# Designing a minibinder for a bacterial L,D-transpeptidase

The target is a bacterial L,D-transpeptidase catalytic domain-containing protein.

Target sequence: MAAAEPSTPSTGWLEQVVSAALGREPQGWSRPVLVVRVDEQRLYVWEDGRVVETFPVSTAARGTGNRDGSLQTPLGLHRVARRIGDGVPCGTIFRGRVPTGTVARILQDPGASSALDAITSRILWLEGLEPGLNRGGEVDSFSRYIYLHGTDEEGRIGTPASHGCIRLRNQDMITLFARVPLNSLVSIVEISR

Starting binder sequence: MRRRDRDRSYQEYVMSELSPEGREAFQKLQRMAANGEDDSPEFQRVSREFDAFVREIDKREPH

Predicted structure:
């Protein structure tokens, strides 16, 4: 999409998504609500009745899906269950959710890929809130280790290129992490048109 | 023992629960990354081993 020209009001769909999320989980009113719009490869931060920030993202190359092992980005309402990496340098590589102390070499070229496919900077670990869709059994986002996180493949942000997680540029991930407390709601949606 | 304390200390919690083998695996990963070996097959193998140790620790905590 080369042109940023809305054919409908830019927040109408978002207001509906946020309203539905808060109707299911009213405690979310005291925190930002995040909305990942997979078809746009964009994350919206909603706070106090408006969009306060947006970030480009990279979700799964294989599209959306909720099953364990699918390598797809799960849909539906989630919450931030754990926040990991506060205070580490931008680009720090994580293994097993523990920072290694080493900063990744960041690939800026859109065509470049990393054999490492590093998780970097910060991790927001998601838990599904919809039993049978993204919580429980074979469809459990938390047990699938679905995160929002930084990446060493910054050149790929804006295109579906992950193995299920939602990836951000490293500085964007640090900015997002600073705004997003535990239990913030995260709605992952795919909207045709 | 609130979730706030666990978040602030997740790394400390994991490190405190690791077996000696788990700690050794992590220390090896740190050395290899510092030496620029983080894209080697050995690093990936040790990473998978360490991930398994951490997954077992993760199962001990309700969420």

All structures and binding effects described here were predicted by computation, not measured in a laboratory.

## 1. D38G and D58N

The model said that D38G with D58N weakened the interface. These replacements removed negative charges from a binder loop and helix 3. Neither version had a reliable placement on the target, so contacts could not explain the loss, and the starting binder remained the parent sequence.

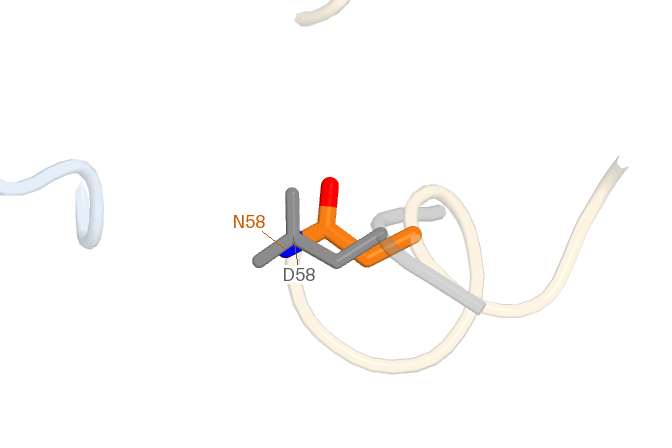
D58N, with the old binder overlaid on the new pose and no target residue close enough to draw; close-ups show old side chains gray, new ones orange and target residues blue. These views use one predicted model apiece and draw its polar contacts as dashes; the description keeps to bonds found in a majority of the models.

## 2. N35A

In a word, the prediction for N35A was neutral. Trading an amide for a methyl group in helix 2 left the binding position uncertain, and the replacement was not kept.

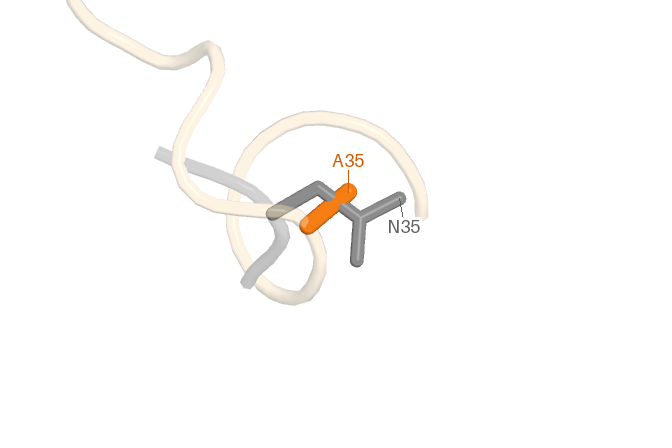
N35A, with no target residue near enough to draw.

## 3. Y10T and D58Y

After Y10T and D58Y, the modelled interface was plausibly less stable. Helix 1 lost an aromatic ring, while helix 3 gained one in place of a charge. With placement still unresolved, the cause was unclear, and both were dropped.

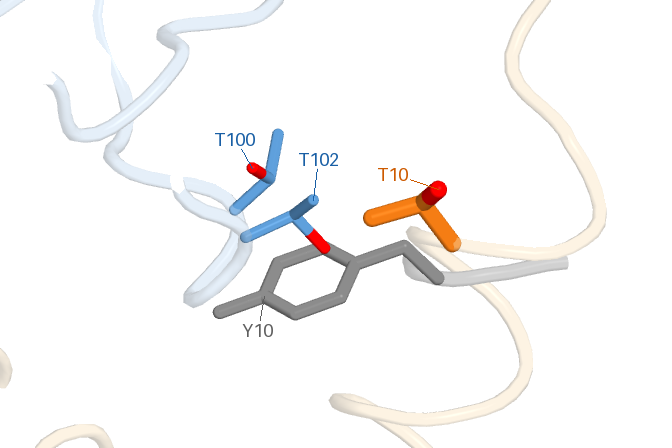
Y10T near target Thr100 and Thr102, with the old binder overlaid on the new pose.

## 4. Q30K

The binding outlook for Q30K was likely neutral. A positive charge in helix 2 did not settle the binder on the target, and the parent sequence stayed.

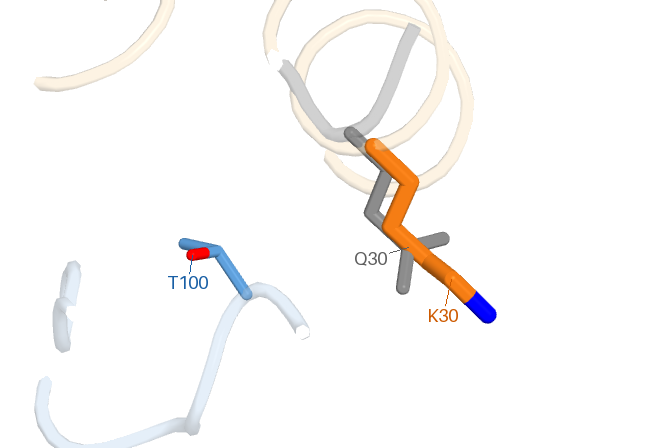
Q30K near target Thr100.

## 5. E61D

According to the model, E61D strengthened the interface. The binder now had a defined position, with Asp61, in its terminal loop, grazing target Arg82. Aspartate keeps the negative charge that suits arginine on a shorter side chain, though so faint a contact hardly explained the gain. This design became the parent sequence.

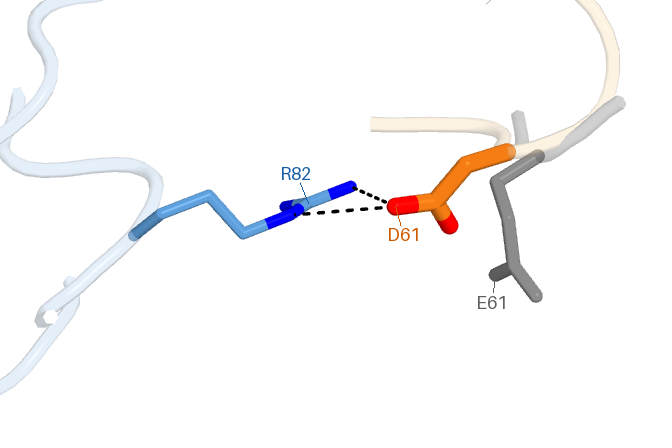
E61D beside target Arg82.

## 6. R8P and V14P

Summed up, R8P with V14P was predicted to be far worse. Binder loop residue Arg8 had made no lasting contact, but Val14 in helix 1 had rested against target Val98. Proline lacks the backbone NH that a helix needs, so Pro14 may have distorted this one, though it was not tested alone. The defined placement vanished, and both were discarded.

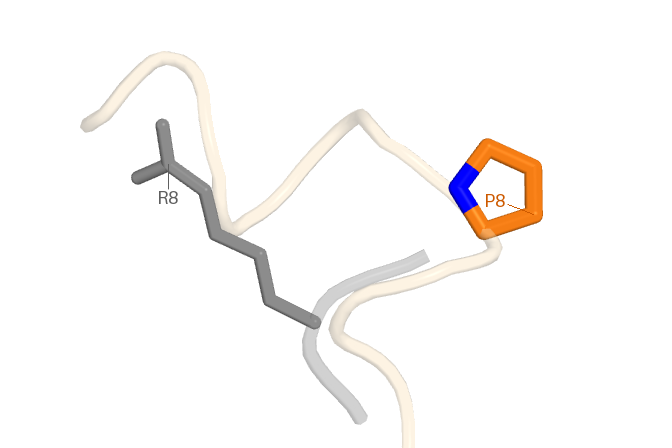
R8P, with the variant overlaid on the earlier pose and no target residue close enough to draw.

## 7. D38I and D51Y

The computed interface after D38I and D51Y was plausibly much less stable. Binder loop residue Asp38 had brushed target Ile93, Thr102 and Leu116, while Asp51 in helix 3 had hydrogen-bonded to the backbone of target Gly96. Losing that bond or adding bulk could explain why the binder no longer settled. Neither was kept.

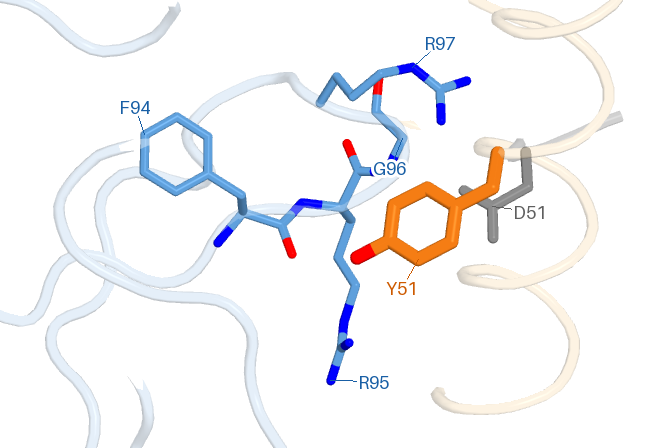
D51Y near target Phe94, Arg95, Gly96 and Arg97, with the variant overlaid on the earlier pose.

## 8. D58I and H63I

For D58I with H63I, the predicted binding outlook was strongly negative. Binder Asp58 had formed a salt bridge with target Arg97 and a hydrogen bond with target Tyr145, whereas the terminal His63 had only skimmed target Arg82. Isoleucine's side chain can make neither bond, and reliable placement was lost. Every design replacing Asp58 had fared worse, suggesting that its carboxylate mattered, although each carried a second replacement. The parent sequence stood.

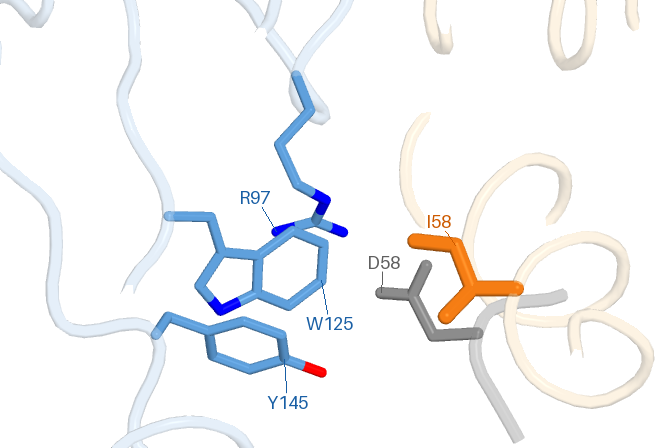
D58I with target Arg97, Trp125 and Tyr145.

## 9. Q11A

The model said that Q11A greatly strengthened the interface. Gln11 in binder helix 1 had lain against target Pro99, while Ala11 met target Val98. A small, nonpolar, helix-favoring residue probably let the helix sit more snugly against this hydrophobic stretch of loop. This design became the parent sequence.

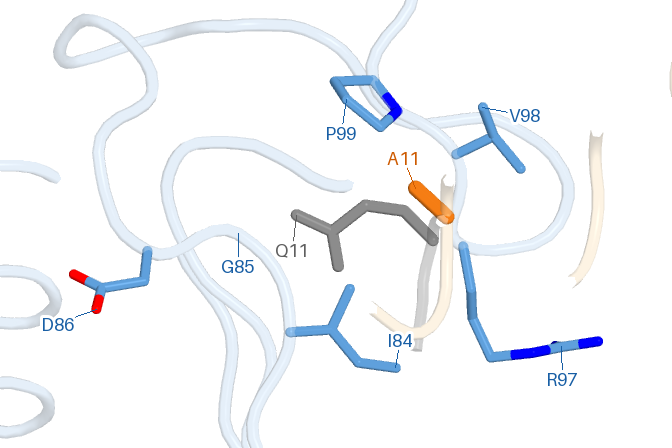
Q11A among target Ile84, Gly85, Asp86, Arg97, Val98 and Pro99.

## 10. D38G and S47D

The one-word prediction for D38G with S47D was better. In helix 3, binder Ser47's hydrogen bond to target Arg95 became a salt bridge from Asp47, while binder Asp51 lost its own bridge to that arginine. Binder Asp38 had leaned on target Ile93; Gly38 only grazed target Leu116.

Binder Asp39 gained contact with target Ala115 and a hydrogen bond to the Leu116 backbone, while binder Gln44 lost its bond to the Ala115 backbone. A better-placed charge or a more flexible loop may have helped, but the effects could not be separated. Both replacements were carried forward.

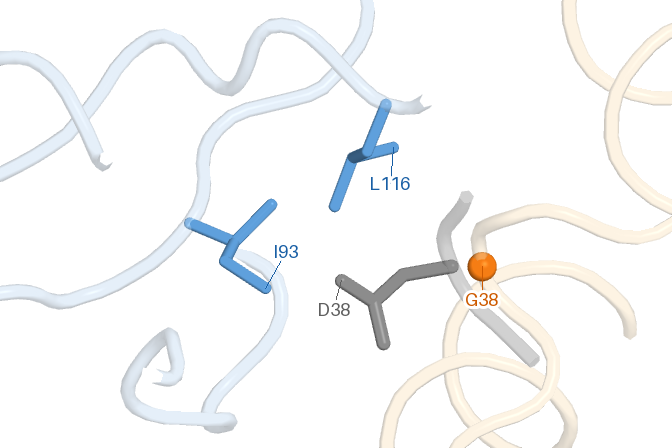
D38G near target Ile93 and Leu116.

## 11. F50W

After F50W, the modelled interface was plausibly as stable as before. Phe50 in binder helix 3 had covered target Arg95, Gly96 and Val98. Tryptophan gave up Gly96 but hydrogen-bonded to the Arg95 backbone. Losses elsewhere perhaps offset that bond: binder Met15 left target Val98, binder Val54 left target Gly96, and binder Asp61 lost its backbone bond to target Arg82. Phenylalanine stayed.

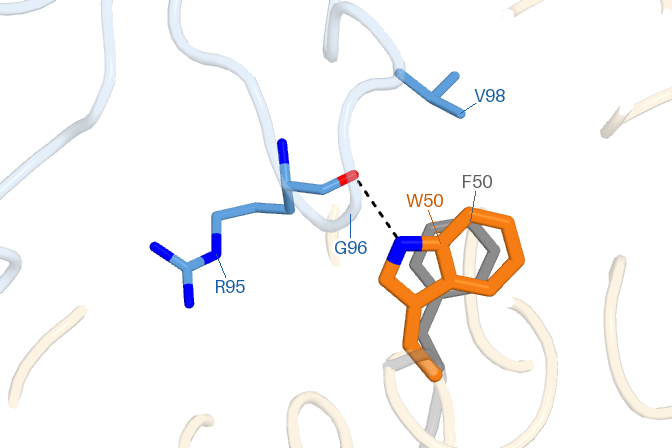
F50W with target Arg95, Gly96 and Val98.

## 12. Q30T

The binding outlook for Q30T was likely negative. Binder Gln30 had lain against target Thr100 and hydrogen-bonded to its backbone, but threonine made only glancing contact with target Thr100 and Thr102. It was probably too short; the long lysine had been neutral here, albeit before the binder had settled. Glutamine was retained.

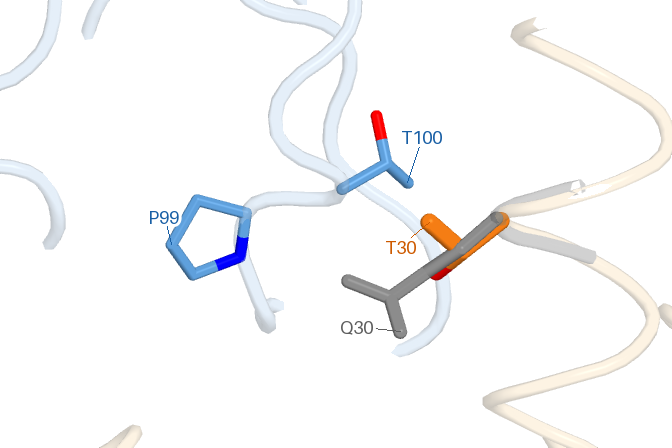
Q30T beside target Pro99 and Thr100.

## 13. R4Y and F50Y

The model said that R4Y with F50Y left binding about unchanged. Binder loop residue Arg4 had lacked a steady partner, whereas Tyr4 lay against target Arg82 and hydrogen-bonded to it. Binder Tyr50 kept target Arg95 and Gly96, lost Val98 and bonded to the Arg95 backbone. However, binder Arg2 came near the like-charged target Arg82, and binder Asp61 lost its backbone bond there. Gains and losses apparently cancelled, and neither replacement was kept.

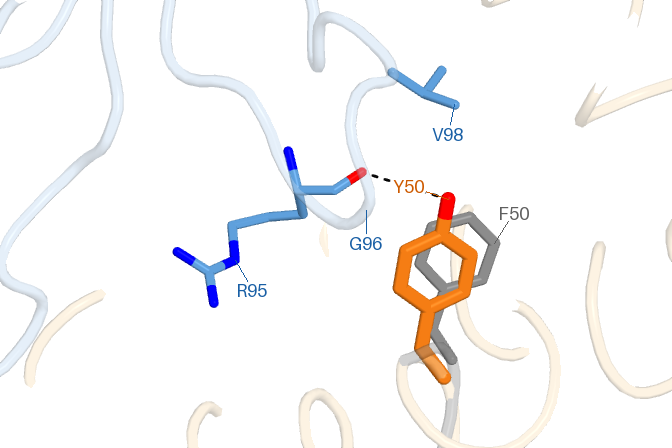
F50Y with target Arg95, Gly96 and Val98.

## 14. A33L and D39G

In a word, A33L with D39G was predicted to be better. Ala33 in binder helix 2 had reached only target Thr102, while leucine also engaged Ile93, Thr100 and Leu116. Binder Gly39 gave up aspartate's bond to the target Leu116 backbone and only brushed that residue and Ala115. Filling a largely nonpolar patch was the likelier source of the gain, though leucine was not tested alone. Both entered the parent sequence.

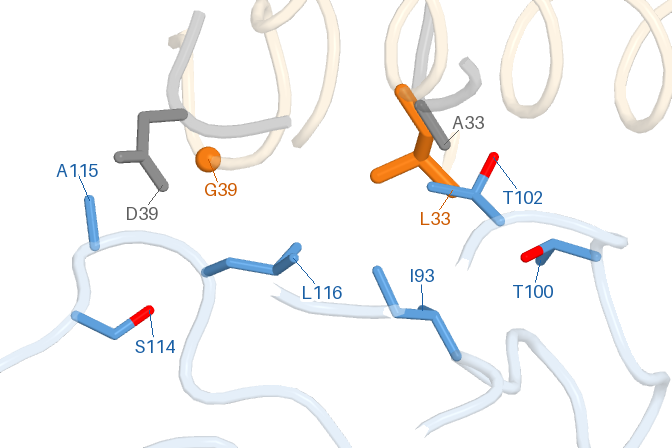
A33L and D39G with target Ile93, Thr100, Thr102, Ser114, Ala115 and Leu116.

## 15. F26L and V54D

After F26L and V54D, the computed interface was plausibly far less stable. Phe26 in binder helix 2 had spanned target Val98 and Thr100; leucine scarcely reached Val98. In helix 3, Asp54 traded valine's contact with target Gly96 for a salt bridge to target Arg97.

Binder Tyr10 lost its hydrogen bond to Arg97, and binder Phe50 left Gly96. New contacts from binder Asp58 to target Trp125 and from the binder His63 backbone to target Arg79 did not compensate. Lost nonpolar packing probably outweighed the new charge pair, and both replacements were rejected.

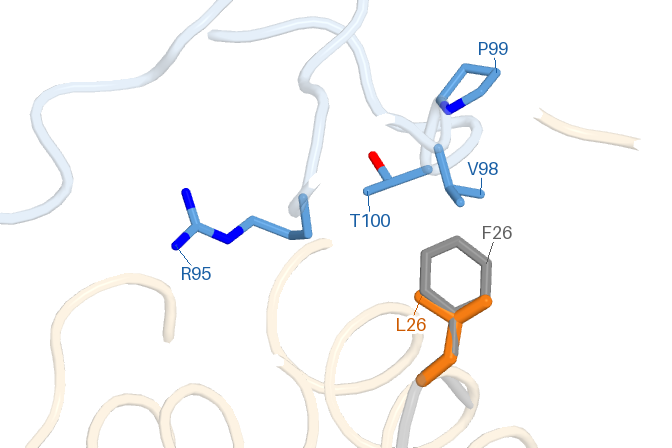
F26L with target Arg95, Val98, Pro99 and Thr100.

## 16. L33M and F50L

For L33M with F50L, the binding outlook was likely negative. Binder Met33 held target Ile93 and Thr100 but lost Thr102 and Leu116, and binder Leu50 kept target Arg95 but lost Gly96. Binder Gln30 also stopped resting on target Thr100. Branched leucine at 33 and a broad ring at 50 seemed to fit better, though either replacement could have caused the decline. Both were dropped.

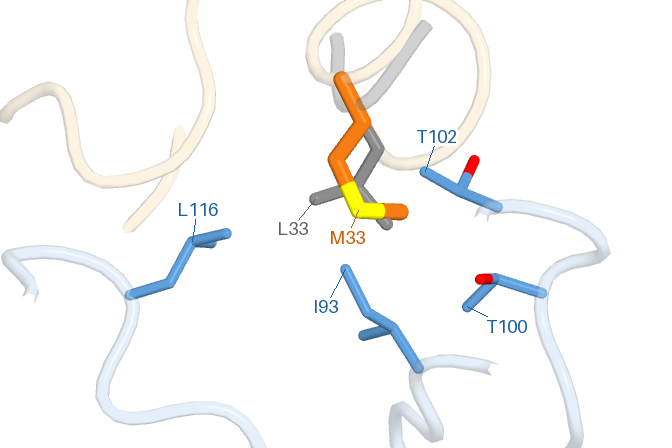
L33M with target Ile93, Thr100, Thr102 and Leu116.

## 17. Q44A and V46T

According to the model, Q44A with V46T left the interface essentially intact. In binder helix 3, Ala44 lost glutamine's faint contact with target Ala115, and position 46 had no steady target partner before or after. Both appeared peripheral, and the parent sequence stayed.

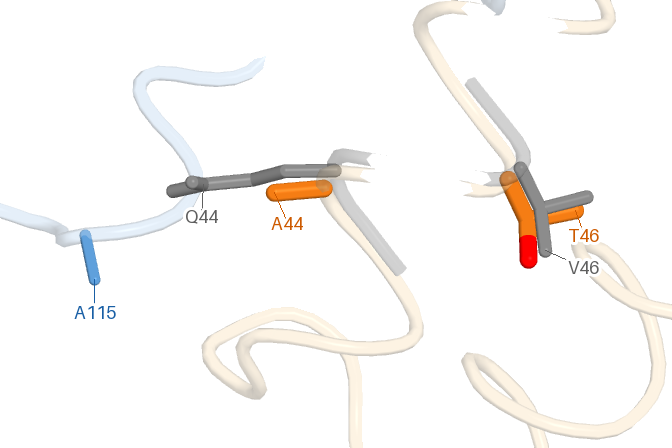
Q44A and V46T, with target Ala115.

## 18. Y10F and F43L

Summed up, Y10F with F43L was predicted to be worse. Binder Tyr10 had nestled among target Arg82, Ile84, Arg97 and Trp125, hydrogen-bonding to Arg97. Without the hydroxyl, phenylalanine lost that bond and touched only Ile84 and Arg97. In helix 3, binder Phe43 had lain against target Arg95 and Leu116, while leucine merely grazed Leu116. Either loss could have been responsible, and neither replacement was kept.

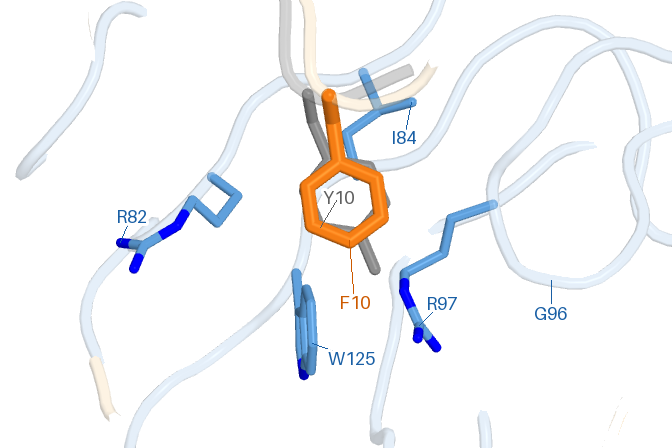
Y10F with target Arg82, Ile84, Gly96, Arg97 and Trp125.

## What the target wants from a binder

The best design was design 14, carrying Q11A, A33L, D38G, D39G, S47D and E61D. It was predicted to bind far better than the starting binder, with a confidently modelled interface.

Final binder sequence: MRRRDRDRSYAEYVMSELSPEGREAFQKLQRMLANGEGGSPEFQRVDREFDAFVREIDKRDPH

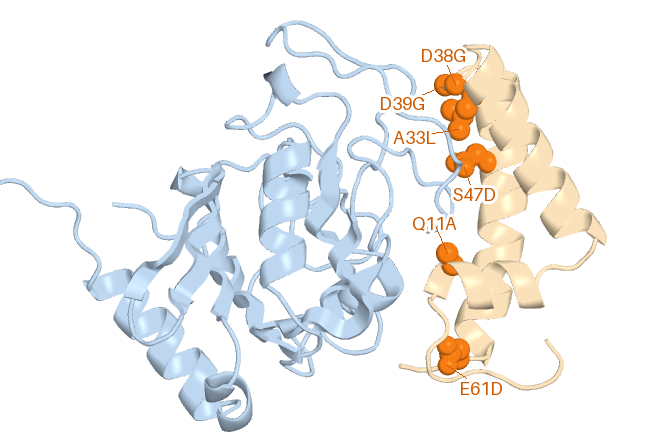
The final complex, with the target pale blue, the binder pale orange and side chains that differ from the start as orange spheres.

The predictions favored nonpolar coverage of the target loop from Ile93 to Thr102. Binder Ala11, Val14, Met15 and Phe26 gathered around target Val98, with the small residue at 11 giving the clearest single gain. Binder Leu33 covered the patch at target Ile93 and Leu116, while binder Leu29, Phe43, Phe50 and Val54 lined target Arg95 or Gly96. Position 50 tolerated other aromatic rings.

Around this packing, the predictions favored binder aspartates at 47, 58 and 61, paired with target Arg95, Arg97 and Arg82, respectively. They also favored tyrosine at binder position 10 and a long polar residue at 30, which hydrogen-bonded to target Arg97 and the Thr100 backbone. At the binder's end, His63 bonded to target Glu127.

The predictions argued against shortening Gln30 and, on the less certain evidence of paired replacements, against proline in helix 1, removing Asp58, shrinking the contacting aromatics or putting a charge at 54. A new hydrogen bond or salt bridge brought no predicted benefit in several designs where existing packing was lost with it.